The target was the HalOD1 output domain-containing protein from Halorussus.

Target sequence: MIDDSDSRLGRVEHDPTTGTYYTNHAGEDAPPSAVVPNALAEITDRRIESLRPLQQVVDPDALDQVFDESAVDDADEVDVSFVYVGFEVNVSSSGVIVLEPVDDEE

Starting nanobody, numbered sequentially rather than by an antibody scheme: QVQLVESGGGLVQAGGSLRLSCAASGSISDGDDVGWYRQAPGKQRELVAAIISGNLYVYADSVKGRFTISRDNAKNTVYLQMNSLKPGDTAVYYCNLRRKTYGRVDDYWGQGTQVTVSS

The two are predicted to dock like this:
């Protein structure tokens, strides 16, 4: 079915000029806590279960709640940022998720 | 139970910087949500920045790239570094601590500190 390839959670678009990847979150069916690990599995060509669990980096429920009904008017216009699996992840209330590789030279 | 004492507000020229501090009367744990809100006259109180569950950093779009929230657990203090201030940032800024314990949520608020940005 066509839905399998287009409905893949965490489907990414890539800008090779900047090395930046883009995906989206959308409500309860595609919350950030589900979209982000699936996107990074796709980007890194790994099985999702081989990635460091998201909850070792951030609280997945807290992440999703930022974009839930805890909102006053301005909660729909917020961003969340964290580093996960070698990427800086930015989740916007617009529905856009940006994933940008980070340098690990510490 | 928890008292929050804010400092660092004042009058500043547009383009300038201020650093707000919020000292808590007890320990801030990684499970606490901490944040800064602001309220301008005639507007609803709005979130400016928060640290949720210890490591999720949340910013309003209007302050992204200009403001930085941080905390120092050793000092039980939350900070808001405000750079590139604009007249639209003029508001009373409130420190908030939200503590979740055994299915209970407690909100603590500071008294607020005025930030006024002149053009």
């Amino acid at each position: 079915m066509i839905d399998d390839s287009d409905s893949r959670l965490g489907r990414v678009e890539h800008d090779p000029t900047t090395g930046t990847y883009y995906t989206n979150h959308a409500g309860e069916d595609a919350p950030p806590s589900a979209v982000v690990p699936n996107a990074l599995a796709e980007i890194t060509d790994r099985r999702i279960e081989s990635l460091r669990p998201l909850q070792q980096v951030v609280d997945p429920d807290a992440l999703d709640q930022v974009f839930d009904e805890s909102a006053v008017d301005d909660a729909d216009e917020v961003d969340v940022s964290f580093v996960y699996v070698g990427f800086e992840v930015n989740v916007s209330s617009s529905g856009v998720i940006v994933l940008e590789p980070v340098d690990d030279e510490e | 139970q928890v008292q929050l004492v804010e400092s660092g507000g004042g009058l500043v020229q547009a383009g300038g910087s201020l650093r707000l501090s919020c000292a808590a009367s007890g320990s801030i744990s990684d499970g606490d949500d901490v944040g800064w809100y602001r309220q301008a006259p005639g507007k609803q109180r709005e979130l400016v920045a928060a640290i949720i569950s210890g490591n999720l950093y949340v910013y309003a779009d209007s302050v992204k790239g200009r403001f930085t929230i941080s905390r120092d657990n050793a000092k039980n203090t939350v900070y808001l570094q405000m750079n590139s201030l604009k007249p639209g940032d003029t508001a009373v800024y409130y420190c908030n601590l939200r503590r979740k314990t055994y299915g209970r949520v407690d909100d603590y608020w500071g008294q607020g500190t005025q930030v006024t940005v002149s053009s």

All structures and changes in binding were predicted by computer, not measured in the lab.

## Mutant 1: S53N

The starting nanobody, the first template, had no reliable placement on the target, so its contacts were unknown. S53N replaced its CDR2 serine with a larger amide. The mutant's predicted hold on the target was looser than the template's, and it could not be placed either.

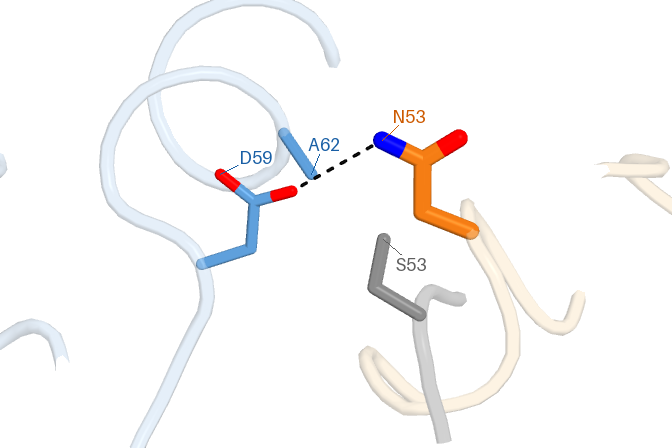
S53N with target Asp59 and Ala62, showing the old side chain in gray, the new in orange and target residues in blue. Only one of the repeated predictions is pictured each time, with dashes for its possible hydrogen bonds; the text follows the consensus of the predictions, so the two can differ.

## Mutant 2: K100M

K100M removed the charge of the binder's Lys100, a CDR3 residue with no known partner. The model estimated that this diminished binding. No dependable contacts emerged to explain why.

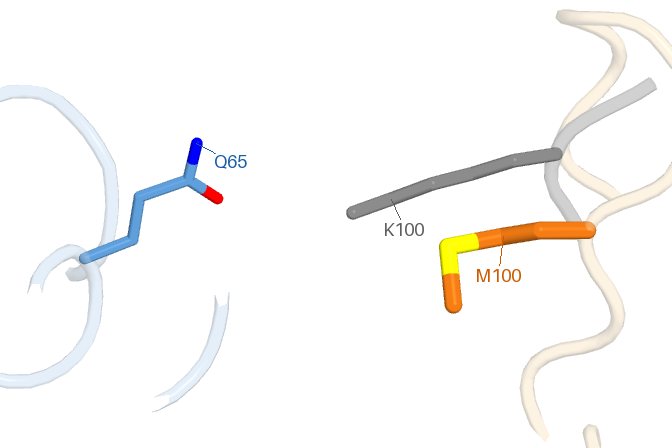
K100M with target Gln65.

## Mutant 3: V58I

V58I added a carbon to Val58 in the binder's CDR2. The predicted interaction lost strength against the template. Neither side chain could be located reliably against the target.

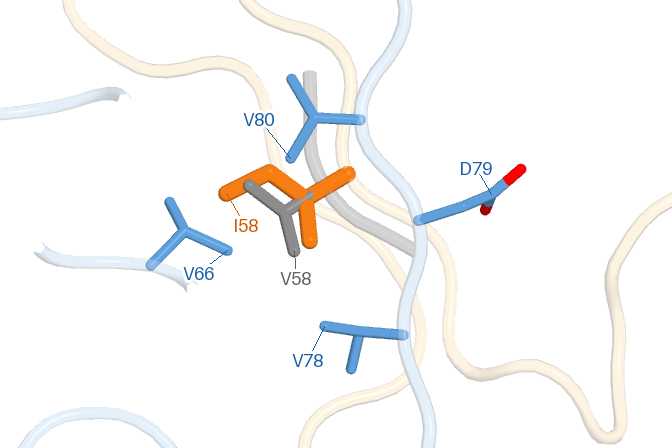
V58I with target Val66, Val78, Asp79 and Val80.

## Mutant 4: N55V

N55V exchanged polar Asn55 in CDR2 for a branched hydrophobic residue. The modelled association seemed to deteriorate, and the binding geometry stayed unresolved.

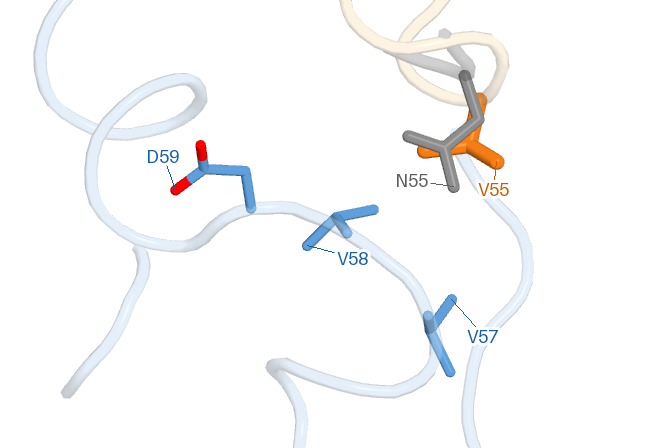
N55V with target Val57, Val58 and Asp59.

## Mutant 5: I52F

I52F put an aromatic ring in place of Ile52 in CDR2. Predicted binding was impaired. Without a trustworthy complex, the ring's fit could not be judged.

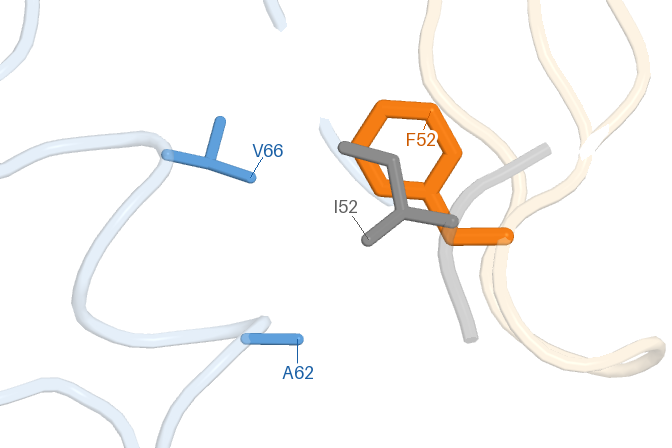
I52F with target Ala62 and Val66.

## Mutant 6: N55L

N55L kept roughly the size of the binder's Asn55 but removed its side-chain hydrogen-bonding groups. The computed hold was looser than the template's, with the contacts again uncertain.

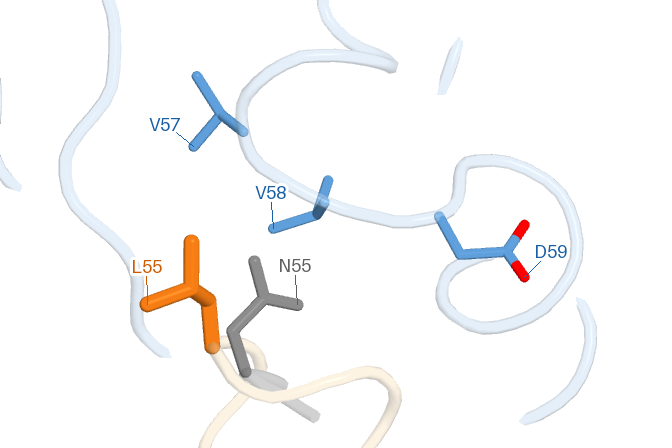
N55L with target Val57, Val58 and Asp59.

## Mutant 7: Y57W

Y57W enlarged the aromatic side chain of Tyr57 in CDR2. The model estimated that binding fell, and it offered no clear arrangement of the two proteins.

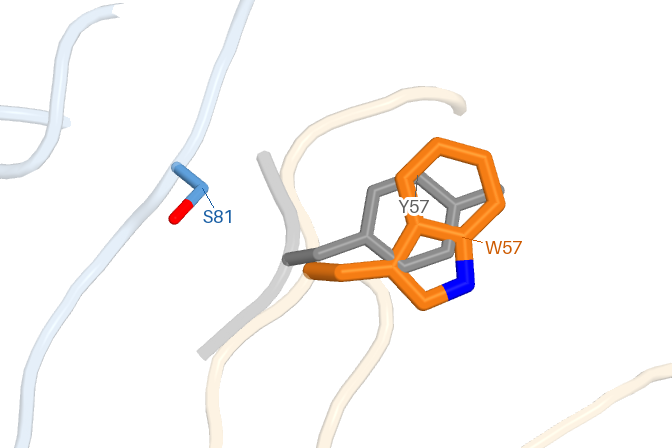
Y57W with target Ser81.

## Mutant 8: N55Y

N55Y replaced the amide of the binder's Asn55 with a phenol. The interaction was predicted to lose strength, still without interpretable contacts. The starting sequence remained the template.

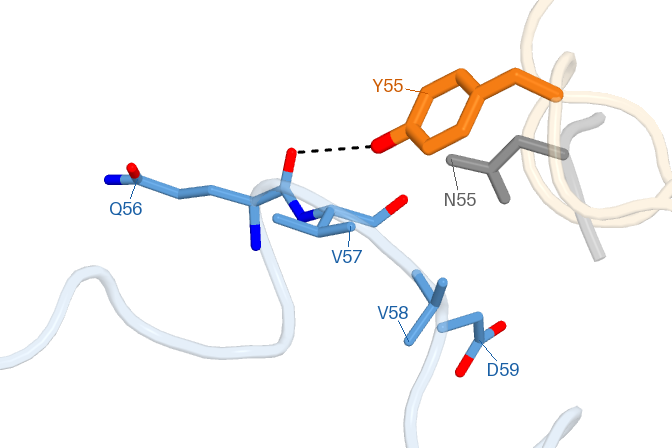
N55Y with target Gln56, Val57, Val58 and Asp59.

## Mutant 9: L56A

L56A trimmed Leu56 in CDR2, whose partners were unknown, to a methyl side chain. The modelled association improved greatly.

The nanobody now took a defined position, with Ala56 resting against target Val58 and Phe82. This hydrophobic spot probably had room for a methyl group, whereas leucine kept the loop from seating. L56A became the template.

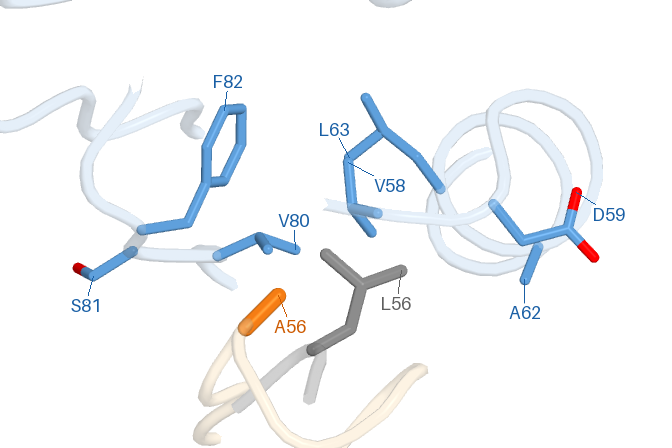
L56A with target Val58, Leu63, Val80, Phe82 and their neighbors.

## Mutant 10: S53N

S53N was made on the L56A template, where the binder's Ser53 lay against target Val58 and hydrogen-bonded to the backbone of target Asp59. Predicted binding was severely impaired.

Asn53 only grazed target Val57, Val58 and Asp59, and the hydrogen bond was gone. Asparagine can form such bonds, but its extra length probably spoiled the geometry.

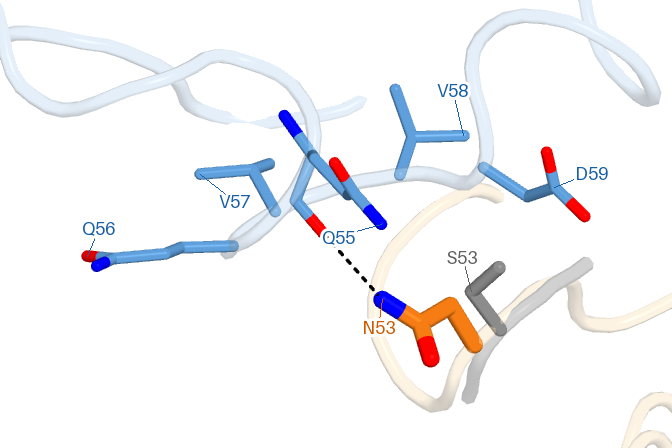
S53N with target Gln55 through Asp59.

## Mutant 11: Y57W

Y57W was added to the L56A template, in which the binder's Tyr57 made a backbone-to-backbone hydrogen bond with Ser81 on a target strand. The mutant's predicted hold was firmer.

Trp57 kept the same bond, so the contacts did not explain the gain. The same change had hurt the starting design, a reminder that an effect can depend on the surrounding sequence. L56A+Y57W became the template.

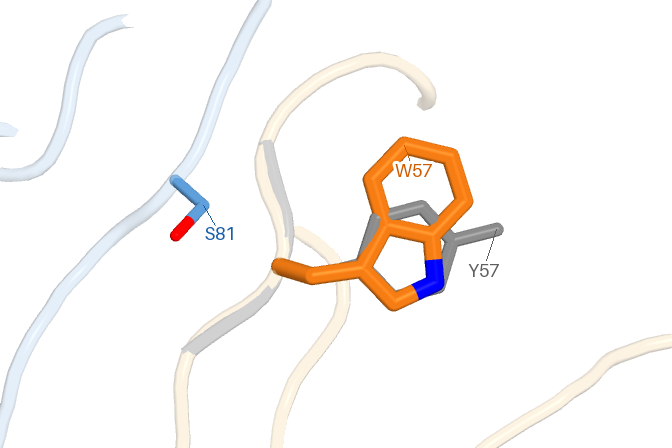
Y57W with target Ser81.

## Mutant 12: S53N

S53N was tested on L56A+Y57W, where the binder's Ser53 still met target Val58 and bonded to the Asp59 backbone. The model estimated that binding diminished sharply.

Asn53 made only glancing contact with target Gln55, Val57, Val58 and Asp59, again suggesting that the site needed serine's short reach.

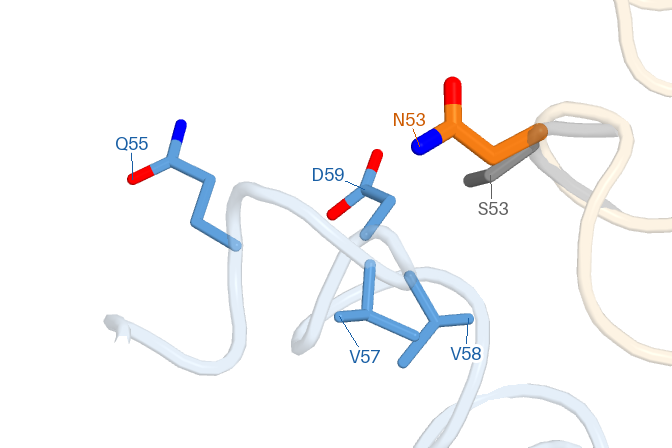
S53N with target Gln55, Val57, Val58 and Asp59.

## Mutant 13: I52K

I52K put a charge at the binder's Ile52, which had nestled against target Val58 and Ala62. The predicted interaction lost much of its strength against the template.

The nanobody could no longer be placed reliably. Burying a charge on a nonpolar surface is costly, which probably made lysine a poor match.

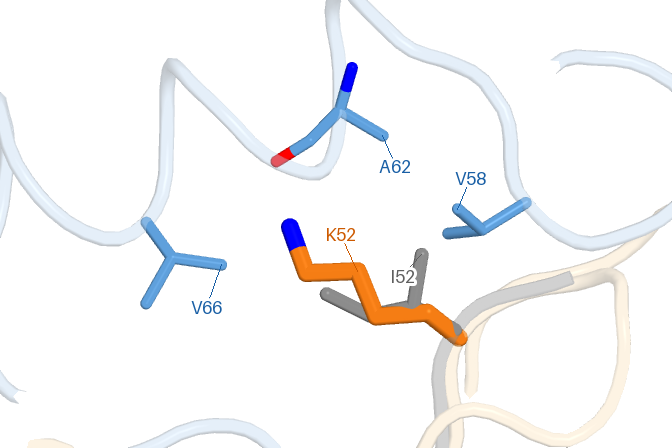
I52K overlaid on the template's pose, with target Val58, Ala62 and Val66.

## Mutant 14: D33F

D33F replaced Asp33 in CDR1, which only brushed target Ala62, with a hydrophobic ring. The modelled association seemed to improve.

Phe33 made just light contact with Ala62 and Val66 on a target helix. In the binder's framework, however, Tyr37 gained a hydrogen bond and packing with target Glu69, and Leu47 settled onto target Val66. Adding the ring, or removing a negative charge near an acidic target, may have let this face sit closer. D33F+L56A+Y57W became the template.

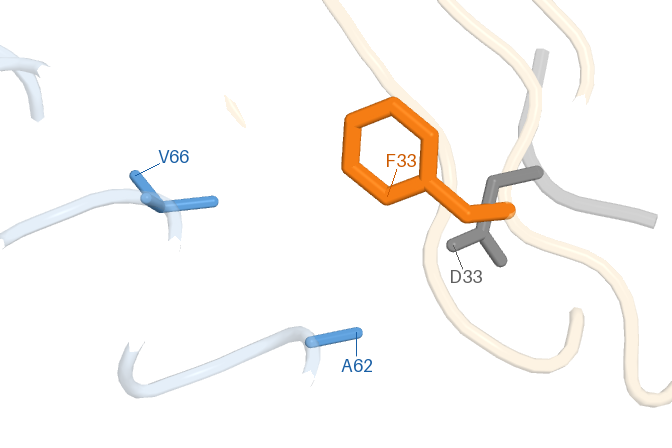
D33F with target Ala62 and Val66.

## Mutant 15: F33G

F33G removed the binder's ring that skimmed target Ala62 and Val66. Predicted binding was impaired.

Gly33 had no consistent partner, and the packing of binder Tyr37 on target Glu69 and binder Leu47 on target Val66 disappeared. Binder Ile52 gained contact with target Leu63. Binder Glu46 moved away from target Asp76, but binder Asp61 neared the like charges of target Asp76 and Glu77. Since glycine is also uncharged, the ring itself probably helped seat the framework.

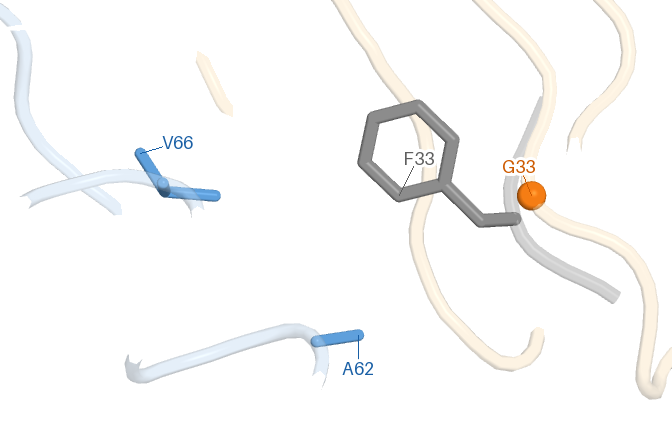
F33G with target Ala62 and Val66.

## Mutant 16: K100R

K100R altered Lys100 in CDR3, which formed salt bridges with target Asp59 and Asp61. The predicted hold was neither clearly firmer nor looser, and the template kept lysine.

Arg100 bridged to target Asp59, leaned on target Asp61 and hydrogen-bonded to target Gln65, against which binder Arg98 now also packed. These additions may have offset the lost salt bridge.

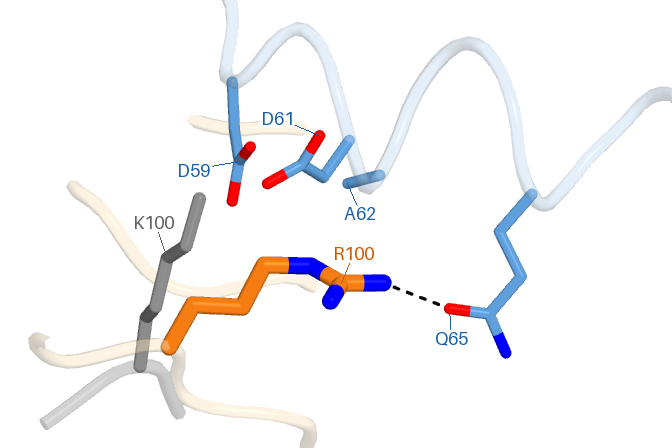
K100R with target Asp59, Asp61, Ala62 and Gln65.

## Mutant 17: N55R

N55R replaced the binder's Asn55, which touched target Val57 and hydrogen-bonded to its backbone. The model estimated essentially unchanged binding, so the change was not kept.

Arg55 retained the packing but lost the bond and sat near the positive target Arg52, while binder Asp61 approached the negative target Glu77. The hydrogen bond therefore seemed dispensable in this template.

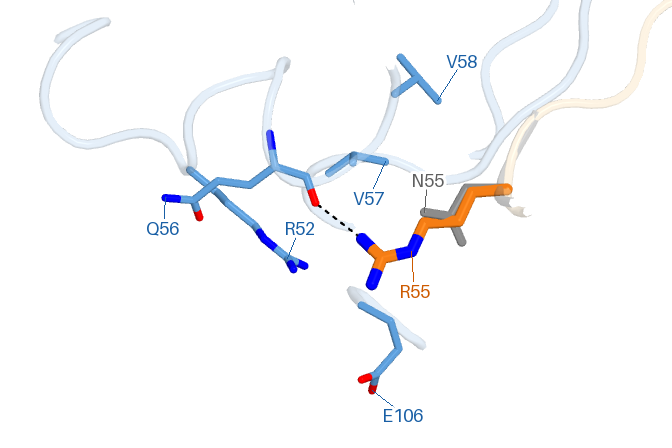
N55R with target Arg52, Gln56, Val57, Val58 and Glu106.

## Mutant 18: S53R

S53R put a long, charged side chain at the binder's Ser53, the partner of target Val58 and the Asp59 backbone. The computed interaction was far weaker than the template's.

Arg53 still lay on target Val58 but bonded to the backbone of target Gln55 instead. Binder Asn55 lost its packing on target Val57, and binder Arg98 its bond to target Gln65. New contacts from binder Glu46 to the target's Asp76 backbone and from binder Ile52 to target Asp59 did not compensate. Like asparagine, arginine was probably too large here.

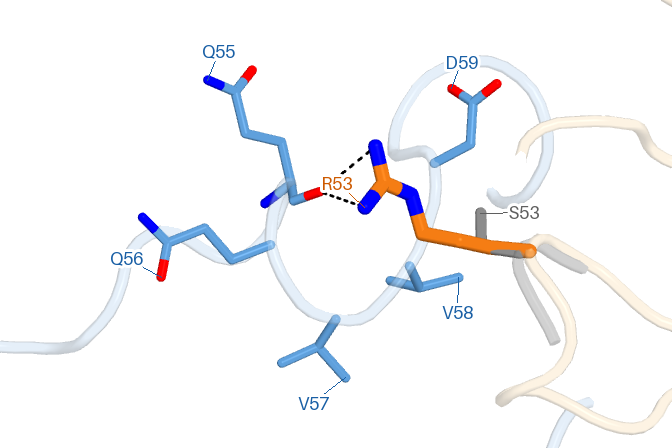
S53R with target Gln55 through Asp59.

## Mutant 19: A56L

A56L restored leucine where the binder's Ala56 sat against target Val58 and Phe82. The modelled association deteriorated greatly.

The complex became uncertain again despite Phe33 and Trp57 in the binder, supporting the inference that leucine did not fit.

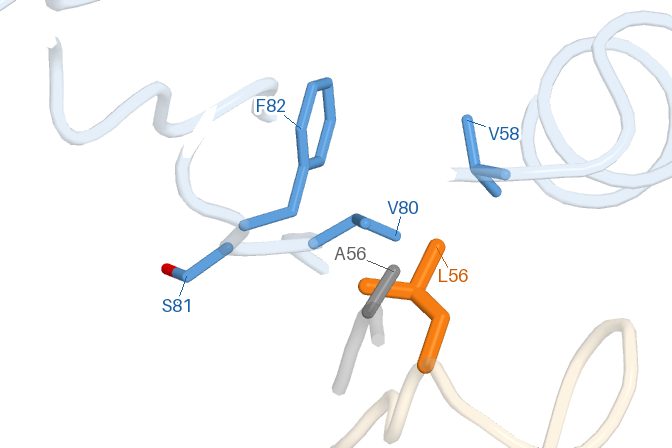
A56L with target Val58, Val80, Ser81 and Phe82.

## What the predictions favored

The best design was D33F+L56A+Y57W, with a confidently modelled interface and far better predicted binding than the start.

Final sequence: QVQLVESGGGLVQAGGSLRLSCAASGSISDGDFVGWYRQAPGKQRELVAAIISGNAWVYADSVKGRFTISRDNAKNTVYLQMNSLKPGDTAVYYCNLRRKTYGRVDDYWGQGTQVTVSS

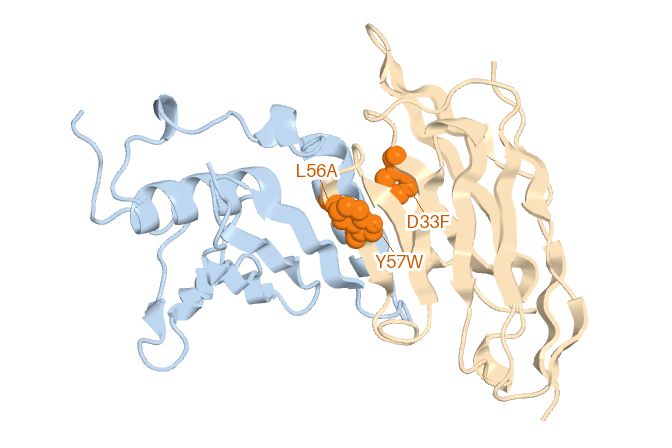
The final complex, with the target in pale blue, the binder in pale orange and the D33F+L56A+Y57W side chains as orange spheres.

The predictions favored a CDR2 that fitted closely around target Val58. This meant small Ala56 against target Phe82, short Ser53 bonding to the target's Asp59 backbone, and hydrophobic Ile52 against target Ala62. Binder position 55 accepted asparagine or arginine. Further along, binder Trp57, Tyr59 and Asp61 paired backbone to backbone with target Ser81, Asp79 and Glu77, while binder Val58 rested on target Val66 and Val80. Tryptophan was preferred at binder position 57 only once Ala56 was present.

Along the target helix, the predictions favored phenylalanine at binder position 33, accompanied by framework contacts from Tyr37 and Leu47. Positive side chains complemented the acidic surface: binder Lys100 met target Asp59 and Asp61, and arginine served about as well. Binder Arg98 and Lys64 bridged to target Glu69 and Asp79, respectively, though neither was varied.

The predictions argued most strongly against added bulk at binder positions 53 and 56 and against lysine at 52, and more moderately against stripping the ring from position 33.